# Designing a minibinder along a strand and across a phenylalanine

A phenylalanine juts from a helix of 3-oxoacyl-[acyl-carrier-protein] reductase from a Deltaproteobacteria bacterium, an enzyme of fatty acid synthesis. A 65-residue minibinder started out with its helix lying across that ring and its first strand paired, backbone to backbone, with a strand of the target. All structures and binding outcomes here were computed, and none was measured.

The target: MIARSKDGEIKKMSLANWQAVIDVNLTGSFLCGREFFVKLLEQKKPGVCINISSLSRSGNMGQSNYTATKAGVAEMTVTWAKEMARHGIRVAAIAPGYINTEMTSAIREDVKQKIIDQIPLKRMGEPNEISHSVFYILENDYFTGRVIECDGGFRI

The starting binder: MSKSSKAVQQINVLPDGARRKLFVNGVEIDIDSEEDLSLSELKSVIVRQLKKIFREEAKAAEAAQ

Folding the sequences together gives this model.
Amino acid sequence: MIARSKDGEIKKMSLANWQAVIDVNLTGSFLCGREFFVKLLEQKKPGVCINISSLSRSGNMGQSNYTATKAGVAEMTVTWAKEMARHGIRVAAIAPGYINTEMTSAIREDVKQKIIDQIPLKRMGEPNEISHSVFYILENDYFTGRVIECDGGFRI
Amino acid sequence: MSKSSKAVQQINVLPDGARRKLFVNGVEIDIDSEEDLSLSELKSVIVRQLKKIFREEAKAAEAAQ
């Protein structure tokens, strides 16, 4: 379902469309995180929680709902990291830019080129370049409470 | 369950003996052979799951045109 449509600007964004994205991205992340942390605390085990934010957390046209959730997830990461650190649990986030996938491959070439022109590295990223950031977080015990911005240098 | 919930929002990893358990959006990822889940295989699984993240970004790019 939605996440996005041409009616995404604030003047046209229904409460229903707002709430649908909040429910999935923000509330969903909260519920998954809470369940994970409660499980680890009960089992007295360490662990790592990695939230997926977005370059859009800084704002983008037509994305009032999405931006709010991705900014919220990025800041919840900080709060959770502070709360969980004494239990050996690290919490971090990744904010990906535009990544080559089947979905982005289907974008019209002229639109894709306009996006690429705004990326300093002049290409979209690859899924394995984001997985590299995941493994950086998993393998670096000192990394917690922060967001890796992995977007080829793109700024909205 | 919400629409488009296939998009990856959260990845969680905890220890399980000498191996790791992987959860995506709160769901443990059932890997074809638990006995074969090496670090290399975990990377491959994570890459496959991460492809789902980027559907949201593709929709945003289309909406911006």

A script mutated the incumbent, the best design so far, to make each candidate, and the two were then compared. Mutations are always in the binder, and the residues they touch are the target's.

## The helix end and the paired strand

The first candidate carried Ala58→Leu, where the alanine had rested on the target's Met103. Introduced into this binder, it was a neutral change for predicted binding, and was not kept. Leucine reached Ile107 as well as Met103, but the extra hydrophobic contact apparently bought little.

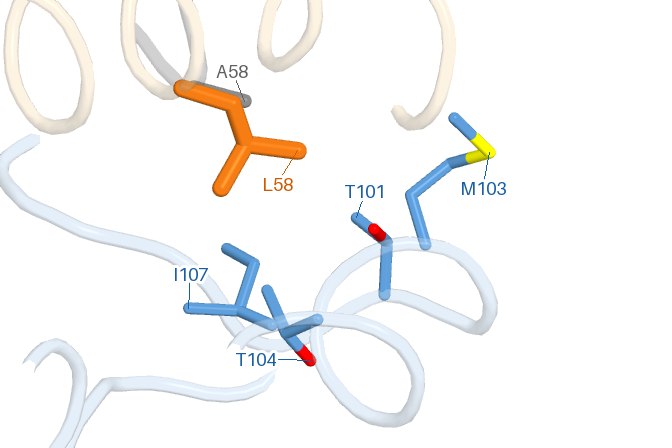
Ala58→Leu near the target's Met103 and Ile107, with the old side chain in gray, the new one in orange and target residues in blue. In every panel, a dashed line is a polar contact in that particular model; a bond that most other predictions lack is treated as absent in the text.

Next came Phe23→Ile/Ala58→Ser. Phe23, in the binder's second strand, had grazed the target's Lys39, while Ala58 lay on Met103. With both present, the modelled grip stayed about the same, and the incumbent remained. Ile23 met Phe36 and Ser58 merely brushed Thr104, so position 58 seemed to tolerate a small polar residue too.

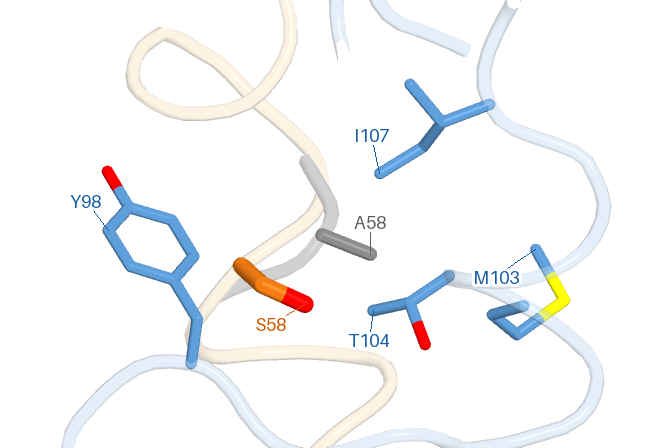
Ala58→Ser beside the target's Met103 and Thr104.

Leu14→Val/Glu62→Leu altered a strand residue lying against the target's Phe36 and Leu40 and a helix residue that skimmed Ile107. All told, this variant was predicted to bind more strongly, and it became the incumbent. Val14 touched Leu40 and Lys45, Leu62 settled on Ala106 and Ile107, and the binder's Gln65 gained a hydrogen bond to the backbone of Arg108. Leucine plausibly suits that nonpolar patch better than glutamate, though neither mutation was tested alone.

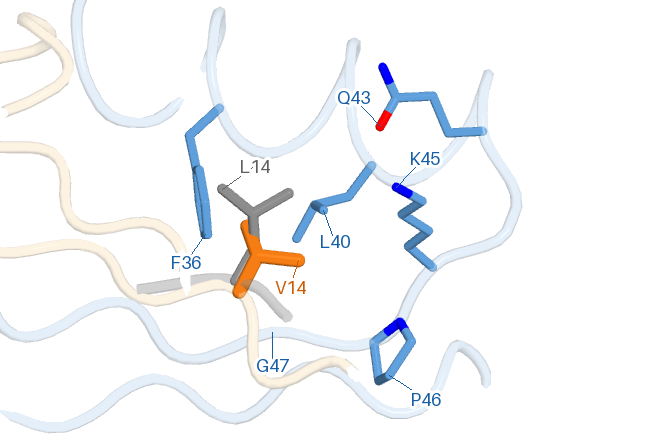
Leu14→Val among the target's Phe36, Leu40 and Lys45.

In Asn12→Trp/Gly26→Val/Val47→Asp/Gln65→Glu, the old residues had touched, respectively, the target's Phe36 and Cys49, Cys32 (faintly), Asn128, and Arg108. Together, the mutations were a setback for predicted binding and were discarded. No reliable bound arrangement emerged. Tryptophan might have crowded the paired strands, but any of the four could have been responsible.

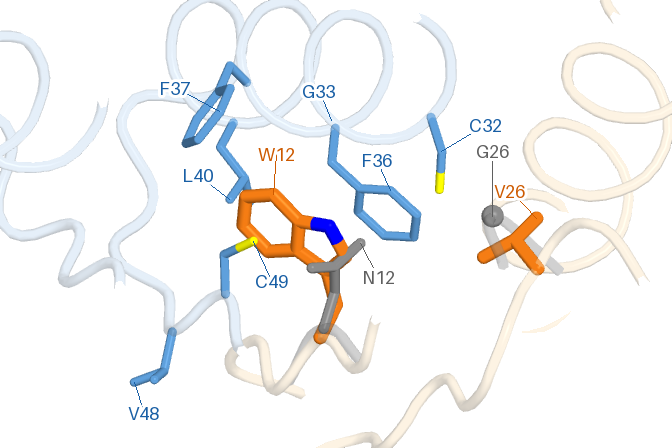
Asn12→Trp/Gly26→Val near the target's Cys32, Phe36 and Cys49.

Val13→Ala trimmed a residue that shared backbone hydrogen bonds with the target's Val48 and leaned on Leu138. With alanine there, the computed hold loosened, so valine stayed. The backbone pairing survived, but the Leu138 contact vanished, the binder shifted, and its helix end lost contacts around Ala106 to Arg108. Valine's branched side chain, well suited to strands, probably helped seat the whole binder.

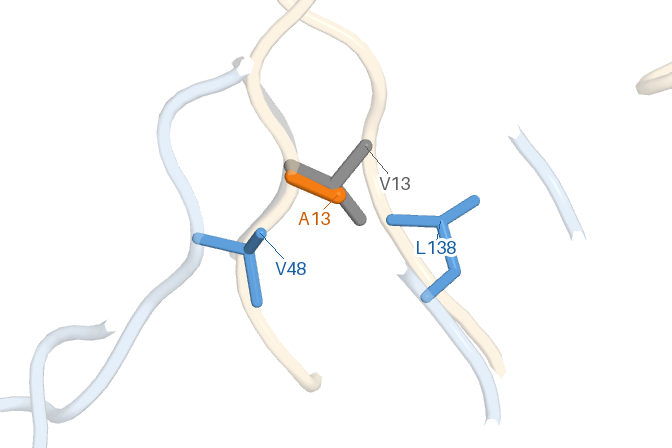
Val13→Ala with the target's Val48 and Leu138.

Val13→Arg/Val47→Gly replaced that same valine, along with the helix valine that touched the target's Asn128. This variant was also predicted to bind more weakly and was dropped. Its position on the target could not be modelled with confidence. A long, charged side chain may fit poorly beside Leu138, and glycine tends to destabilize helices, but the two effects could not be separated.

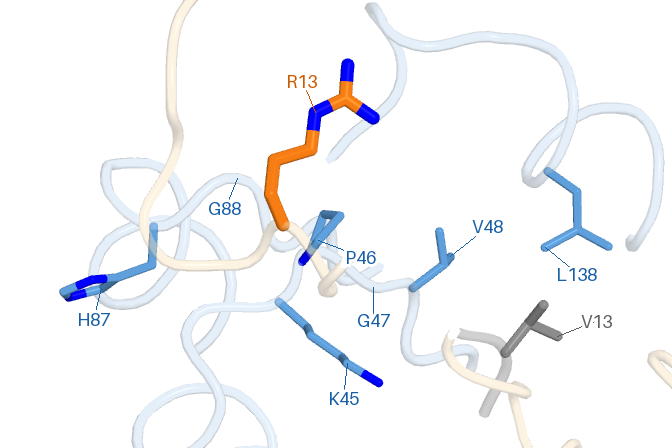
Val13→Arg laid onto the earlier design's pose, near the target's Val48 and Leu138.

## Around Phe135 and the start of the strand

Val47→Arg changed only the residue against the target's Asn128. In this binder, it was an improvement for predicted binding and was carried forward. Arg47 lay on the target's Phe135, the binder's Leu39 and Leu42 left that ring, and its Lys43 formed a salt bridge with Glu139. Arginine's long stem and flat, positive tip both suit an aromatic face, which may explain the gain.

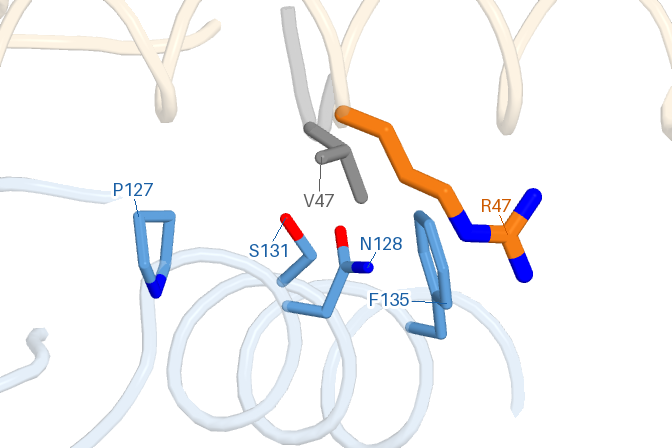
Val47→Arg with the target's Asn128 and Phe135.

Gln9→Asn/Asn12→His followed. Gln9 had hydrogen-bonded to the target's Asn25, Ser29 and Val24 backbone while pairing with Ile52, and Asn12 had sat on Phe36 and Cys49. With the pair in place, the modelled hold tightened, giving a new incumbent. Asn9 kept the backbone pairing and nestled against Ile52, while His12 added Cys32 to its neighbors. The polar bonds lost with Gln9 were seemingly dispensable.

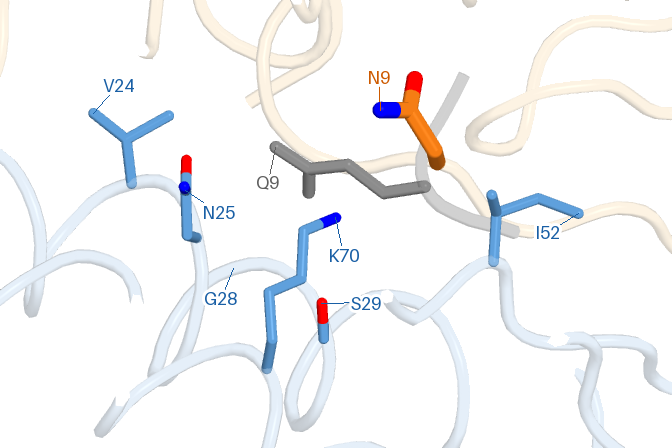
Gln9→Asn near the target's Asn25, Ser29 and Ile52.

Val8→Thr/Arg47→Leu/Ala58→Pro/Leu62→Phe spanned the interface. Val8 had touched the target's Val24, Gly28 and Ser29, and Arg47 had touched Asn128 and Phe135. Ala58 lay on Met103, which Leu62 grazed. All told, the variant was predicted to bind far more weakly and was set aside. The binder shifted, Leu47 sat on Pro127 and Asn128 instead of Phe135, and the salt bridge to Glu139 broke. Proline, now against Tyr66, may also have distorted the helix, since it lacks a backbone hydrogen to donate.

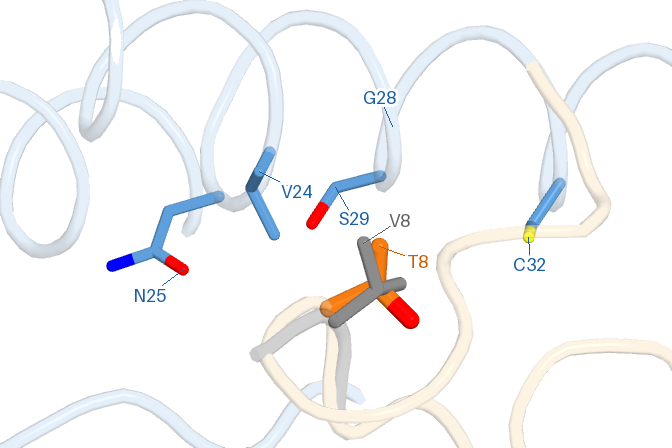
Val8→Thr beside the target's Val24, Gly28 and Ser29.

## The middle of the helix

Ile53→Phe enlarged a residue that had no lasting contact with the target in the incumbent. Introduced here, it improved predicted binding and was adopted. The ring only skimmed the target's Ile52. Elsewhere, the binder's Leu62 regained Ala106, while its Val8 lost Gly28 and its Asn9 stopped packing against Ile52. These contacts do not readily explain the gain.

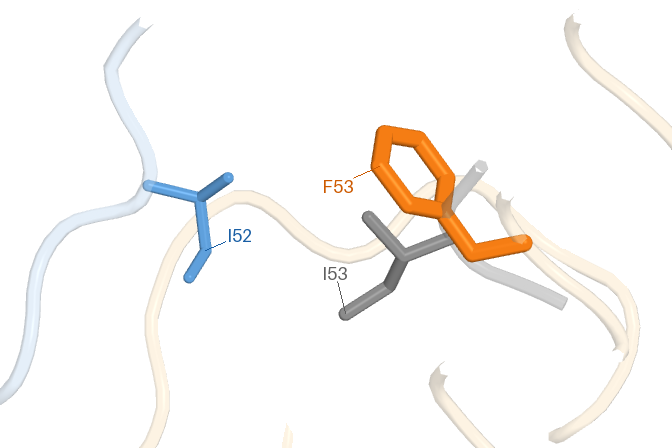
Ile53→Phe next to the target's Ile52.

Pro15→Asp/Arg47→Gln/Phe53→Asn/Ala64→Ser replaced residues that lay on the target's Pro46, lay on Phe135, brushed Ile52 and made no regular contact, respectively. With all four present, the computed grip loosened sharply, and none was kept. Asp15 hardly reached Pro46, and Gln47 left Phe135 for Pro127, Asn128 and Ser131. Lost packing may have outweighed new polar contacts, including a salt bridge from the binder's Asp16 to Lys45, though no single mutation could be blamed.

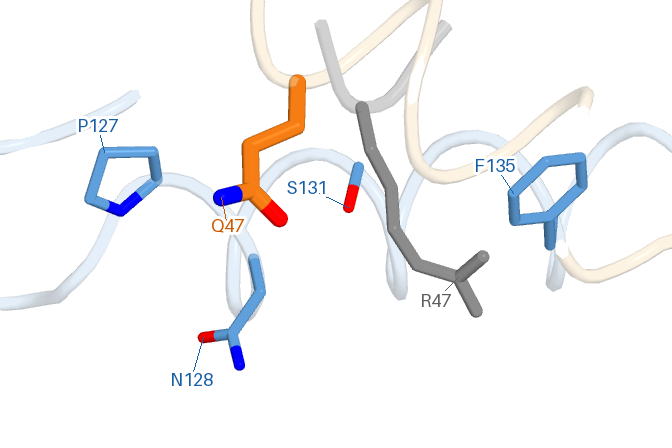
Arg47→Gln among the target's Pro127, Asn128, Ser131 and Phe135.

## The leading loop and its neighbors

Ala7→Asp put a charge on a loop position that had stayed clear of the target. The variant was predicted to bind about as well as the incumbent and did not replace it. Aspartate just grazed the target's Val24, which offered no partner for its charge.

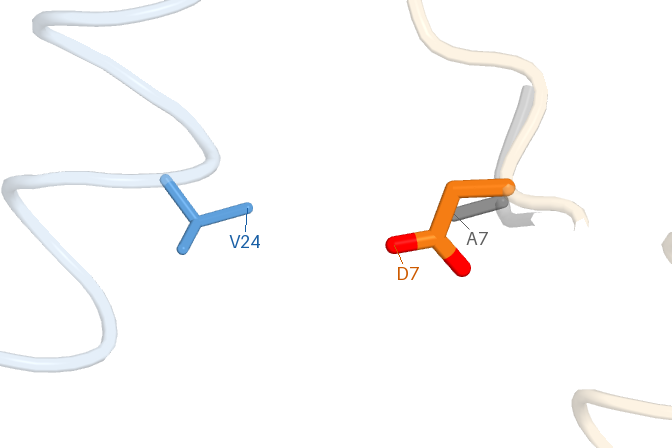
Ala7→Asp near the target's Val24.

His12→Asn restored the starting residue where histidine had covered the target's Cys32, Phe36 and Cys49. The reversal was neutral for predicted binding, so histidine stayed. Asparagine kept Phe36 and Cys49. The Cys32 contact thus looked expendable, suggesting that the earlier paired gain owed more to Gln9→Asn.

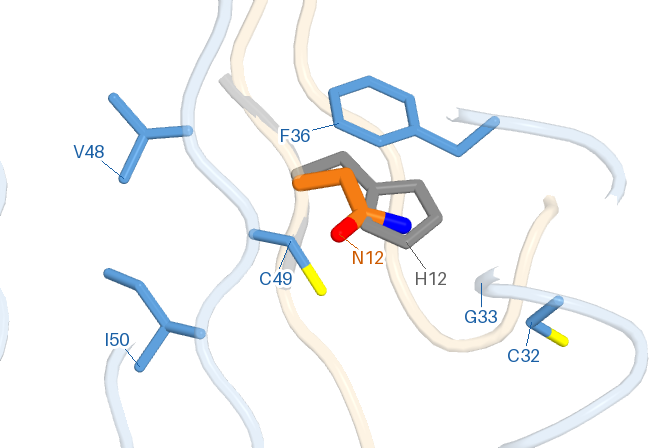
His12→Asn against the target's Cys32, Phe36 and Cys49.

Then came Ala7→Asp/Val8→Ala/Asn9→Met/Arg20→Phe. Ala7 and Arg20 had no consistent target contacts, Val8 skimmed the target's Ile52, and Asn9 paired with Ile52 and hydrogen-bonded to Lys70. With these mutations, the modelled hold tightened, and the candidate took over. This time Asp7 formed a salt bridge with Arg4, touched Tyr66 and made a backbone hydrogen bond to Lys70. Ala8 met Asn25, Met9 both paired with and packed against Ile52, and Phe20 stayed off the target. The binder's Phe53 also settled onto Ile52, so better hydrophobic cover there was one possible cause.

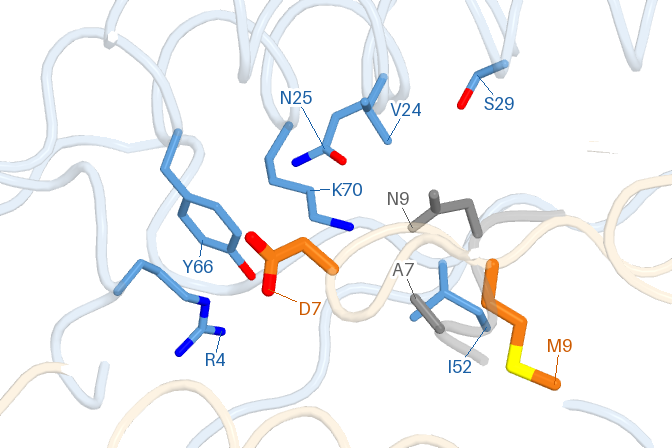
Asn9→Met/Ala7→Asp with the target's Arg4, Ile52, Tyr66 and Lys70.

## Across the helix, loop and strand

Leu50→Met changed a helix residue resting on the target's Ile130 and Ser131. All told, predicted binding was little different, and leucine was retained. Methionine kept Ile130 and traded Ser131 for Pro127, suggesting that either nonpolar side chain could fill the space.

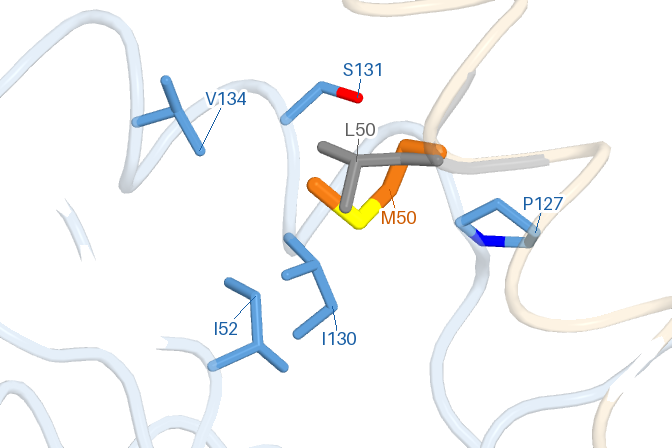
Leu50→Met near the target's Pro127, Ile130 and Ser131.

Asp7→Gly removed the side chain that met the target's Arg4 and Tyr66, at a position whose backbone bonded to Lys70. This was a neutral change for predicted binding and was not taken up. Only the backbone bond remained. The salt bridge apparently contributed little, pointing to positions 8, 9 or 20 as the source of the earlier gain.

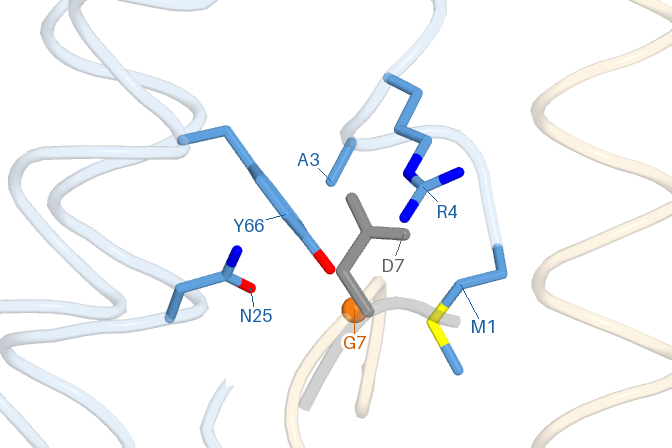
Asp7→Gly beside the target's Arg4 and Tyr66.

In His12→Asn/Val14→Ile/Val27→Glu/Arg47→Lys, His12 had touched the target's Cys32, Phe36 and Cys49, Val14 had touched Phe36 and Leu40, and Arg47 had lain on Phe135. Val27 had no stable contact. With the set in place, the computed grip was about unchanged, and the incumbent stood. Asn12 lost only Cys32, Ile14 kept valine's partners, Glu27 stayed off the target, and Lys47 reached both Asn128 and Phe135. Lysine, also long and positive, seemed able to stand in for arginine.

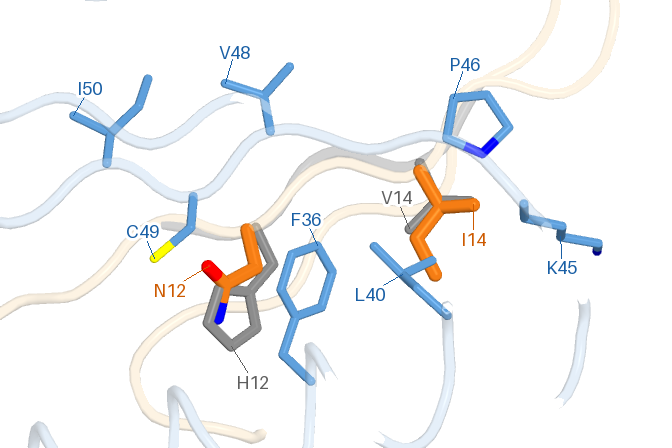
His12→Asn/Val14→Ile near the target's Phe36, Leu40 and Cys49.

## What this target wants

The best design carried Ala7→Asp/Val8→Ala/Gln9→Met/Asn12→His/Leu14→Val/Arg20→Phe/Val47→Arg/Ile53→Phe/Glu62→Leu relative to the start. It was predicted to bind far better than the starting binder, with a confidently modelled interface.

Its sequence: MSKSSKDAMQIHVVPDGARFKLFVNGVEIDIDSEEDLSLSELKSVIRRQLKKFFREEAKAALAAQ

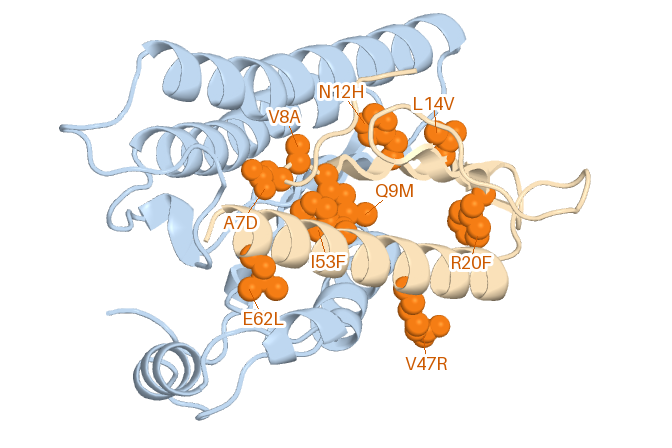
The whole final complex, with the target in pale blue, the binder in pale orange and side chains that differ from the start as orange spheres.

The predictions favor a strand whose positions 9, 11 and 13 pair with the backbones of the target's Ile52, Ile50 and Val48. They favor valine at 13 against Leu138, valine or isoleucine at 14 against Phe36 and Leu40, and a side chain at 9 that packs on Ile52, as methionine did. Histidine and asparagine served equally at 12.

On the binder's helix, they favor a long, positive residue at 47 over the target's Phe135, with Lys43 reaching Glu139, leucine or methionine at 50, and phenylalanine at 53. Leucine at 62 suited the patch around Ala106 and Ile107, though it arrived with another mutation. The binder's Gln10, Ile46 and Phe54 contacted the target in both the starting and final designs but were never varied.

The predictions argue against shrinking Val13 to alanine, and give little reward for an acid at 7 or extra bulk at 58. Tryptophan at 12, arginine at 13, aspartate at 15, asparagine at 53, proline at 58, and aspartate, glycine, leucine or glutamine at 47 appeared only in combinations with weaker predicted binding, so they merit caution even though none was tested alone.